Mutations in a minibinder against a Nocardia Uma2 family endonuclease

The target is a Uma2 family endonuclease from Nocardia.

Target sequence: MLLLTEEQYEALPDDVCRTIEVVYGHVVFLQAPTREHSRIGRRLAAAVEGVRPESPCIEVDTEIDVRYSIKNAYATSSGKTFTFRRPDVVVYECLPRGTKVQSDHVKLIVEIANSDSYERDGVDKRAEYANQRIPLYLVVIVDDDGRIRAIEEYRLDWSGRNYGQAHTHYGALDVEIVPGVRLTVSFEQLEN

Starting binder sequence: MSKKEKEKIAREKRAVVLRALLPMHREWPKRRRRESGSVSEETEAAWRANDEMLQKYIKEDESQ

This is the structural model for those sequences.
């Protein structure tokens, strides 16, 4: 069974790298996004870009590698803990050029899920991102027509290790993405 | 160690990984189909394109 190290990942051709994520050394193959999925991601990133303040300094990107900084003792017995995800949208603190984004830099992750991927994005990844202490996680729930049904908002609970109960948005997203920075965008603006 | 020798070692390491990835990639759609039922034509096309890409790199590494 292949357990992929960071060095092995970085040796792969770029287009091969784009087809996978790695979870504790285990390869997970990615599904190509639909055009509707890609549009929502792009427009949400643009909406965040439009509210970026002078301070705090934040950046937003789509489909970049986020390497996990917290190594869970129960993750593997082999000592191979390399994990990264490639979320649909990532908001993170400003970094020097060439710096790889790690989970402790991240302020917000967005995953866009349809019925086929909701289990992974709404359940499995929710636990992972909470374990990485990512303060805000949004799940954009999309129907078969590519329309947004709801956006679930998850924030770390009192323990700082688990997400609490979701706050669910309908028709529009209105959320404080970092202290003092509010994002307001209608579902119609994201879909069209 | 010469530059040429370093490049050969790097290519050999990536070849091991690529040869391991191909069968894993071929099993992934079968599991998804069992778990989710049918998959879209777009997903099938992407799967085929990725399969061809992996085979291309494996062939390139074998010819070196």

All structures and binding effects described here are computed rather than measured.

Trial 1 introduces M53A into the starting binder, and predicted affinity decreases as a result. M53, in the binder's second helix, lies against target D15 and V16. The variant cannot be placed reliably on the target, but alanine is probably too short to cover that surface.

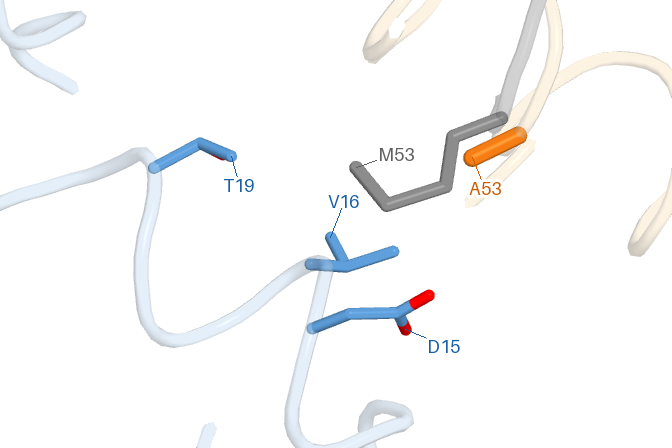
M53A beside target D15, V16 and T19, with the old side chain gray, the new one orange and target residues blue. These views use one predicted model apiece and draw its polar contacts as dashes; a bond that most other predictions lack is treated as absent in the text.

In trial 2, L54V/Y57S yields a much looser predicted binder. Binder L54 rests on target V16, while binder Y57 covers target P13, D15 and V16 and hydrogen-bonds to D15. No dependable pose emerges. Both replacements are smaller and may leave this patch uncovered.

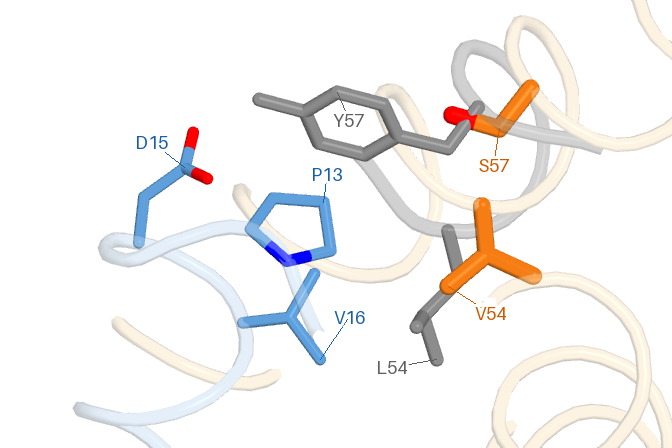
L54V/Y57S laid onto the earlier design's pose, with target P13, D15 and V16.

Trial 3, L18T/L54I, weakens predicted binding. Binder L18, in the first helix, touches target L12 and V16, so both mutated positions border V16. The new pose is uncertain. Threonine adds polarity at a nonpolar contact, and both replacements branch close to the backbone, which helices tend to disfavor.

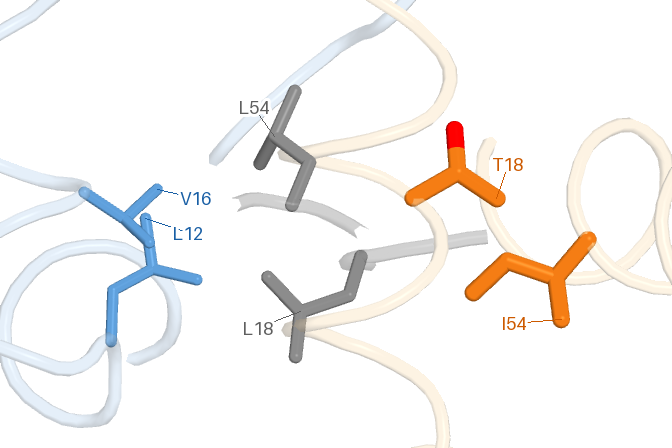
L18T/L54I with target L12 and V16.

In trial 4, L18V/T43Q causes a steep fall in predicted affinity. Valine shortens the binder side chain facing target L12 and V16, and glutamine replaces a second-helix threonine that hydrogen-bonds to target Q31. Either contact could suffer, but no reliable pose shows which.

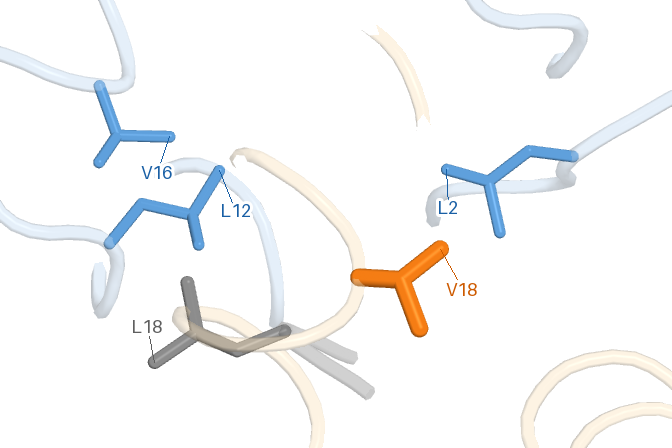
L18V with target L2, L12 and V16.

Trial 5 applies L54M/Y57E and gives a far looser modelled binder, again of uncertain placement. Methionine keeps binder position 54 nonpolar. Glutamate, however, removes the ring at 57 and would bring negative charge near target D15, a plausible source of repulsion.

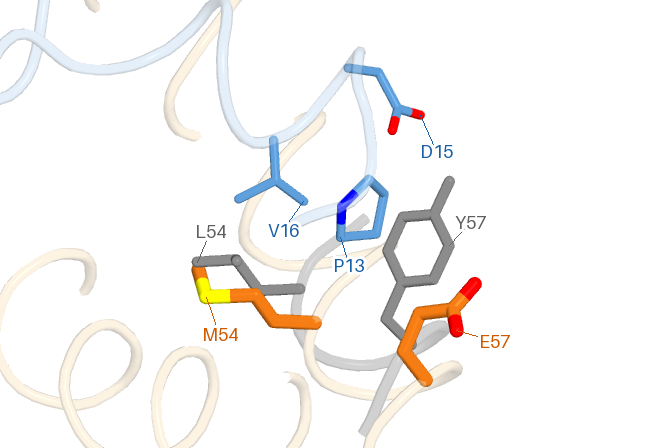
L54M/Y57E laid onto the earlier design's pose, with target P13, D15 and V16.

Trial 6, M24R, is predicted to weaken binding. Binder M24, in the first helix, sits against target L2 and F29. Arginine retains F29 and hydrogen-bonds to the backbone of target L2 and V27, but gives up the packing on L2. These bonds may not repay the cost of drawing a charge out of water into a nonpolar site.

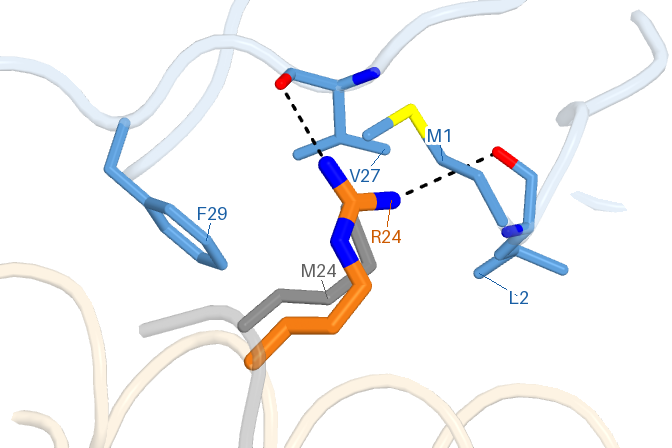
M24R with target M1, L2, V27 and F29.

With L18R/Y57R in trial 7, predicted affinity drops sharply, and the complex has no trustworthy pose. Arginine at binder position 57 could pair with target D15, but it lacks tyrosine's ring, and arginine at 18 would face the hydrophobic target residues L12 and V16.

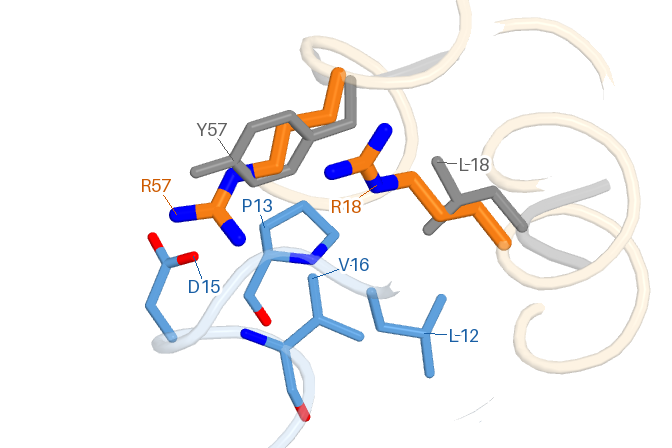
L18R/Y57R laid onto the earlier design's pose, with target L12, P13, D15 and V16.

In trial 8, L21R/W28F produces a much looser predicted binder. In the binder's first helix, L21 nestles among target L2, L12 and V27, and W28 spans target F29, L30 and Q31. Burying a charge at 21 is the likelier problem, although the pose is unresolved and the mutations are not tested separately.

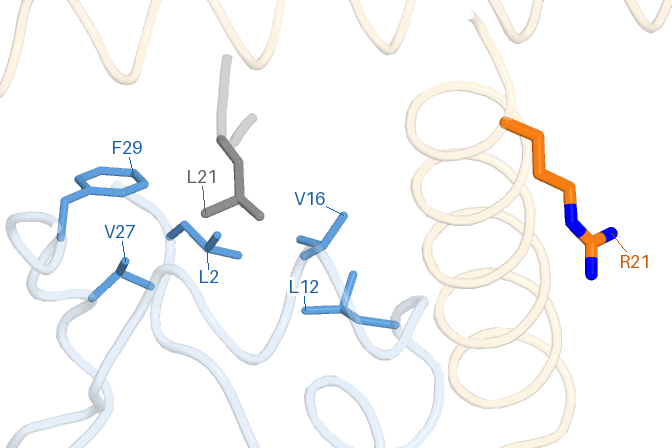
L21R laid onto the earlier design's pose, with target L2, L12, V16, V27 and F29.

Trial 9, H25Y/E42H, strengthens predicted binding. Binder H25, in the first helix, touches target F29; tyrosine keeps that contact and also reaches target T19, packing against it and forming a hydrogen bond. In the second helix, binder E42 has no lasting contact, whereas histidine hydrogen-bonds to the backbone of target P33. Either gain may help, although binder V17 loses target L4. Both mutations are carried forward in the best design so far.

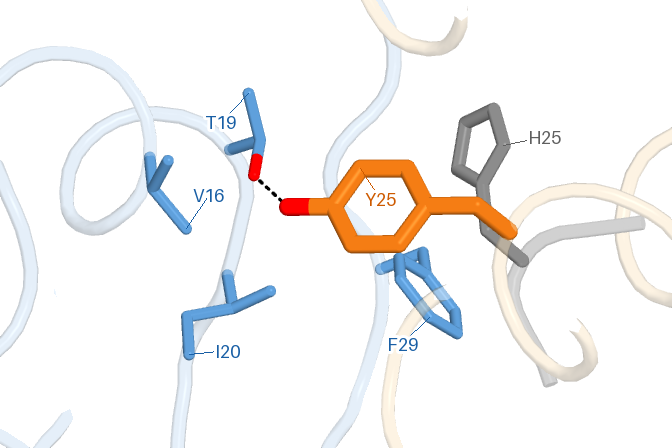
H25Y with target V16, T19, I20 and F29.

In trial 10, M24F/Y57R greatly lowers predicted affinity relative to that design. Binder M24 now touches target V27 as well as L2 and F29, and phenylalanine loses V27. Binder R57 keeps target P13 and forms a salt bridge with D15, but no longer packs on D15 or V16. Binder Y25, W28 and L54 also lose packing, while binder R14 gains a hydrogen bond to the backbone of target A11. The new polar contacts apparently cannot replace the lost fit.

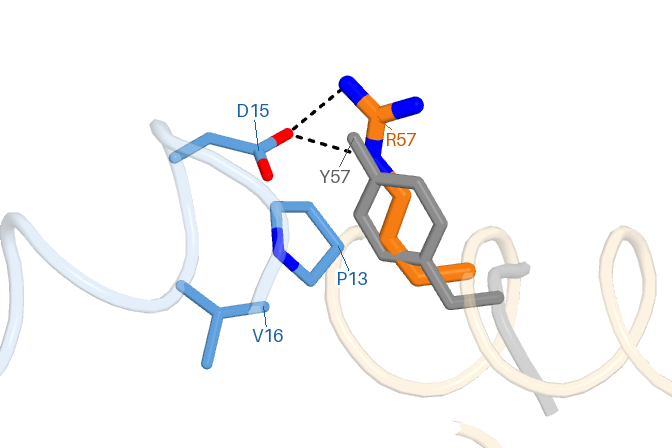
Y57R with target P13, D15 and V16.

Trial 11 applies Y25K, which yields a far looser predicted binder. Lysine still touches target F29 but neither packs on nor hydrogen-bonds to target T19, and binder W28 loses target L30. Binder V17 regains target L4 and binder R32 pairs with target D116, without making up the difference. This single mutation suggests that a ring reaching T19 matters.

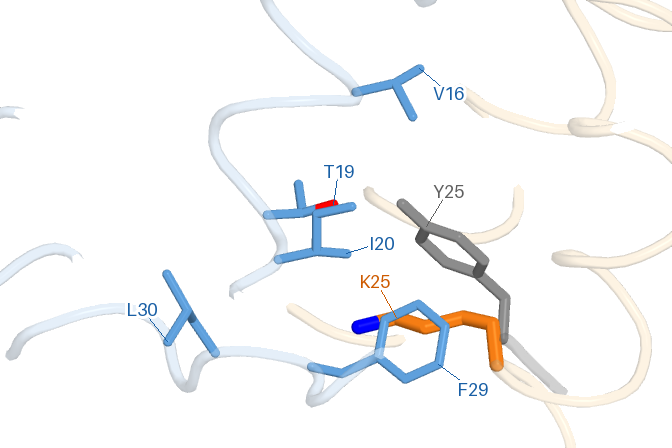
Y25K with target V16, T19, I20, F29 and L30.

Trial 12, W28Y, is predicted to strengthen binding. Tyrosine keeps target F29 but gives up tryptophan's contacts with target L30 and Q31, while binder R14 gains target A11. The contacts do not readily explain the improvement, though the smaller ring may let the helix seat better. Y28 is carried forward.

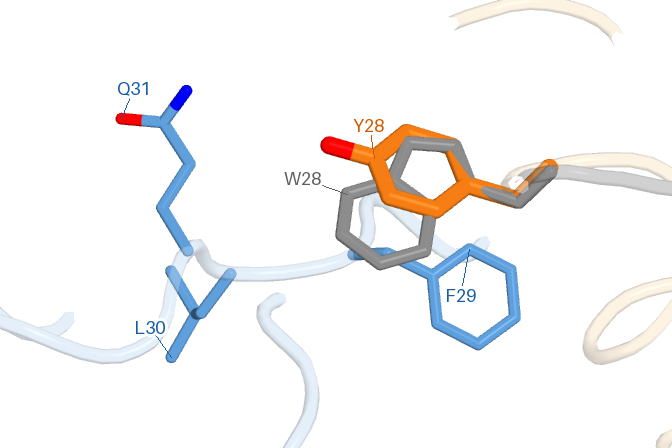
W28Y with target F29, L30 and Q31.

As a result of L18W/Y28A in trial 13, predicted affinity falls steeply. Tryptophan adds target P13 to leucine's contacts with L12 and V16, whereas alanine only grazes target F29. Binder R14, L21 and Y25 lose packing on target P13, L12 and T19, respectively, though binder V17 gains target L4. Crowding at 18, a gap at 28 or both could be responsible.

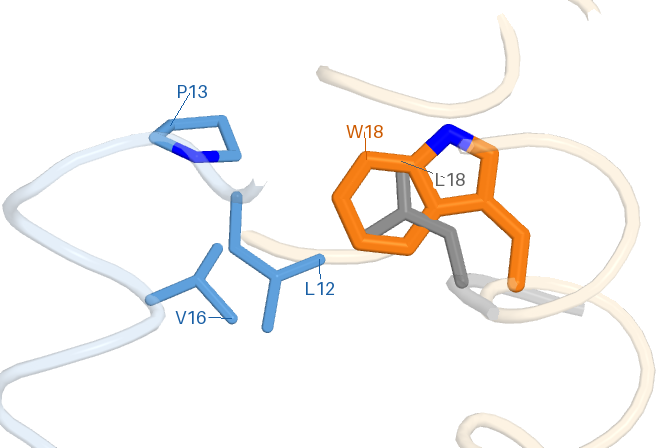
L18W with target L12, P13 and V16.

In trial 14, Y25F/H42E gives a much looser modelled binder. Phenylalanine packs on target T19, I20 and F29 but lacks the hydroxyl that bonds to T19. Glutamate at binder position 42 forfeits the hydrogen bond to the backbone of target P33. Extra nonpolar contact seems a poor substitute for these bonds.

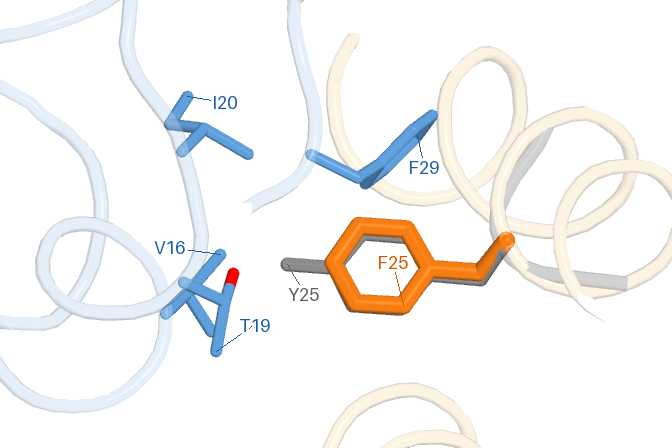
Y25F with target V16, T19, I20 and F29.

Trial 15, Y25F/Y57M, greatly weakens predicted binding. The mutations remove the binder hydroxyls available to target T19 and D15, along with the ring over target P13 and V16. Loss of polar anchoring is a reasonable explanation, but no credible pose is available to check it.

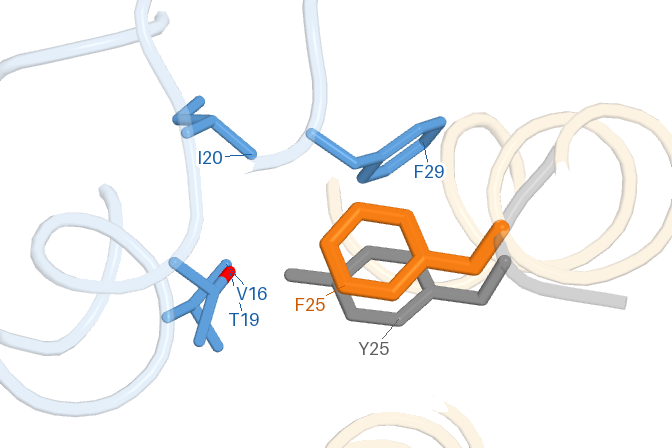
Y25F with target V16, T19, I20 and F29.

With R32Q/H42E in trial 16, predicted affinity decreases. Glutamine at binder position 32, in the first helix, packs on target Q31 just as arginine does, while binder E42 again lacks the bond to target P33. Binder R14, V17 and L18 lose target A11, L12 and V16, respectively. The shared outcome with trial 14 suggests a role for H42, though neither trial isolates it.

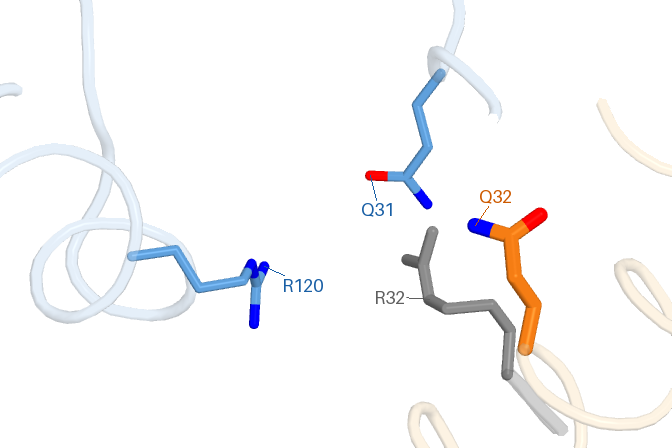
R32Q with target Q31 and R120.

Trial 17 applies A46Y/Y57H and yields a tighter predicted binder. Binder A46, in the second helix, scarcely reaches target A32, whereas tyrosine lies along the target loop at Q31, A32 and P33. Histidine at 57 preserves the packing on target P13, D15 and V16 and the hydrogen bond to D15. Binder R14 loses target A11, and binder Y25 loses its packing on target T19 but stays hydrogen-bonded. The added loop coverage may explain the gain, although the mutations are not separated. Both are carried forward.

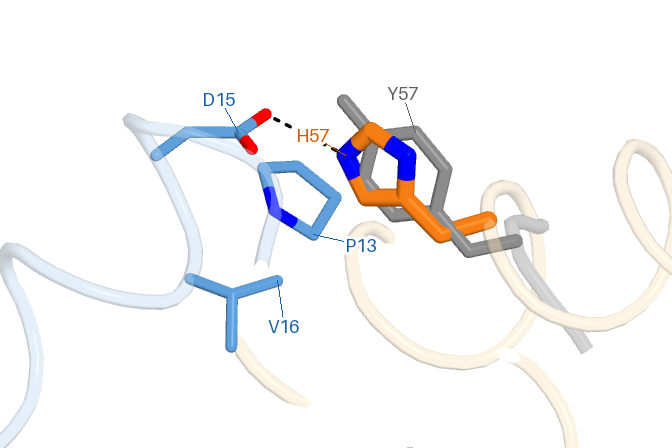
Y57H with target P13, D15 and V16.

Trial 18, A20V, weakens predicted binding. Valine, in the binder's first helix, touches target L2 just as alanine does. Elsewhere, binder K13 gains a salt bridge with target E7, and binder R14 and V17 regain target A11 and L4. These contacts do not account for the decline; valine's lower helix propensity is one possibility. A20 is retained.

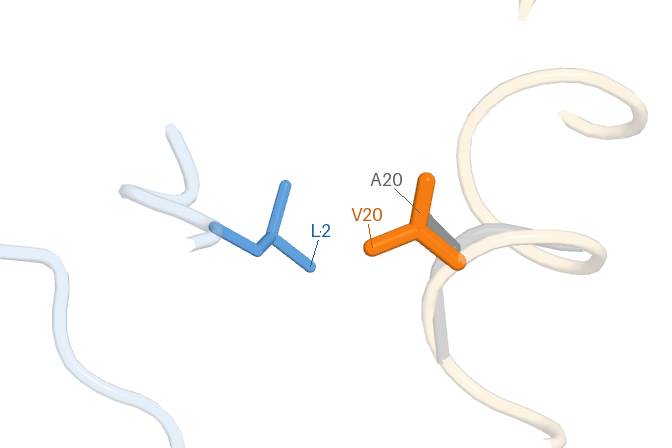
A20V with target L2.

The best design overall comes from trial 17 and carries H25Y/W28Y/E42H/A46Y/Y57H. It is predicted to bind far better than the starting design, with a confidently modelled interface.

Final binder sequence: MSKKEKEKIAREKRAVVLRALLPMYREYPKRRRRESGSVSEHTEAYWRANDEMLQKHIKEDESQ

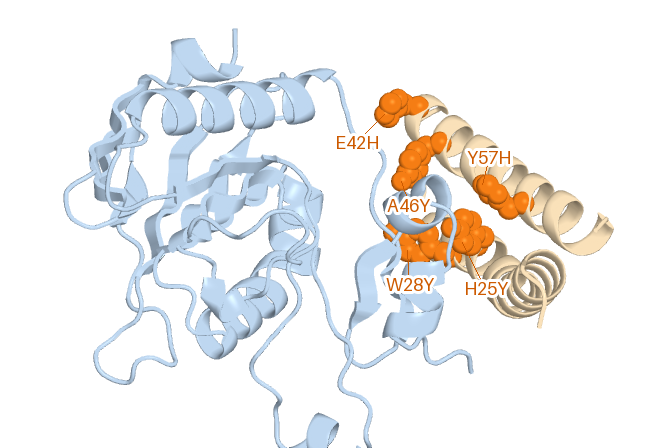
The final complex, with the target pale blue, the binder pale orange and the side chains that differ from the start as orange spheres.

The predictions favor a nonpolar binder face against target L2, L12, V16, V27 and F29. The first helix supplies V17, L18, L21 and M24, with a small alanine at 20, and the second adds M53 and L54 over target V16. Support is most direct for binder A20, M24 and M53, since 18, 21 and 54 are changed only in combination and 17 is not varied.

Around this core, the predictions favor rings, often with a hydrogen-bonding group: binder Y25 toward target T19, Y28 on target F29, H42 at the backbone of target P33, Y46 along the target loop from Q31 to P33, and histidine or tyrosine at 57 over target P13, D15 and V16. They disfavor charged residues at binder positions 18, 21, 24, 25 and 57, and truncation to alanine at 28 or 53, although several of these appear only in paired mutations. A new salt bridge or additional packing does not by itself improve predicted binding, particularly when existing contacts are given up for it.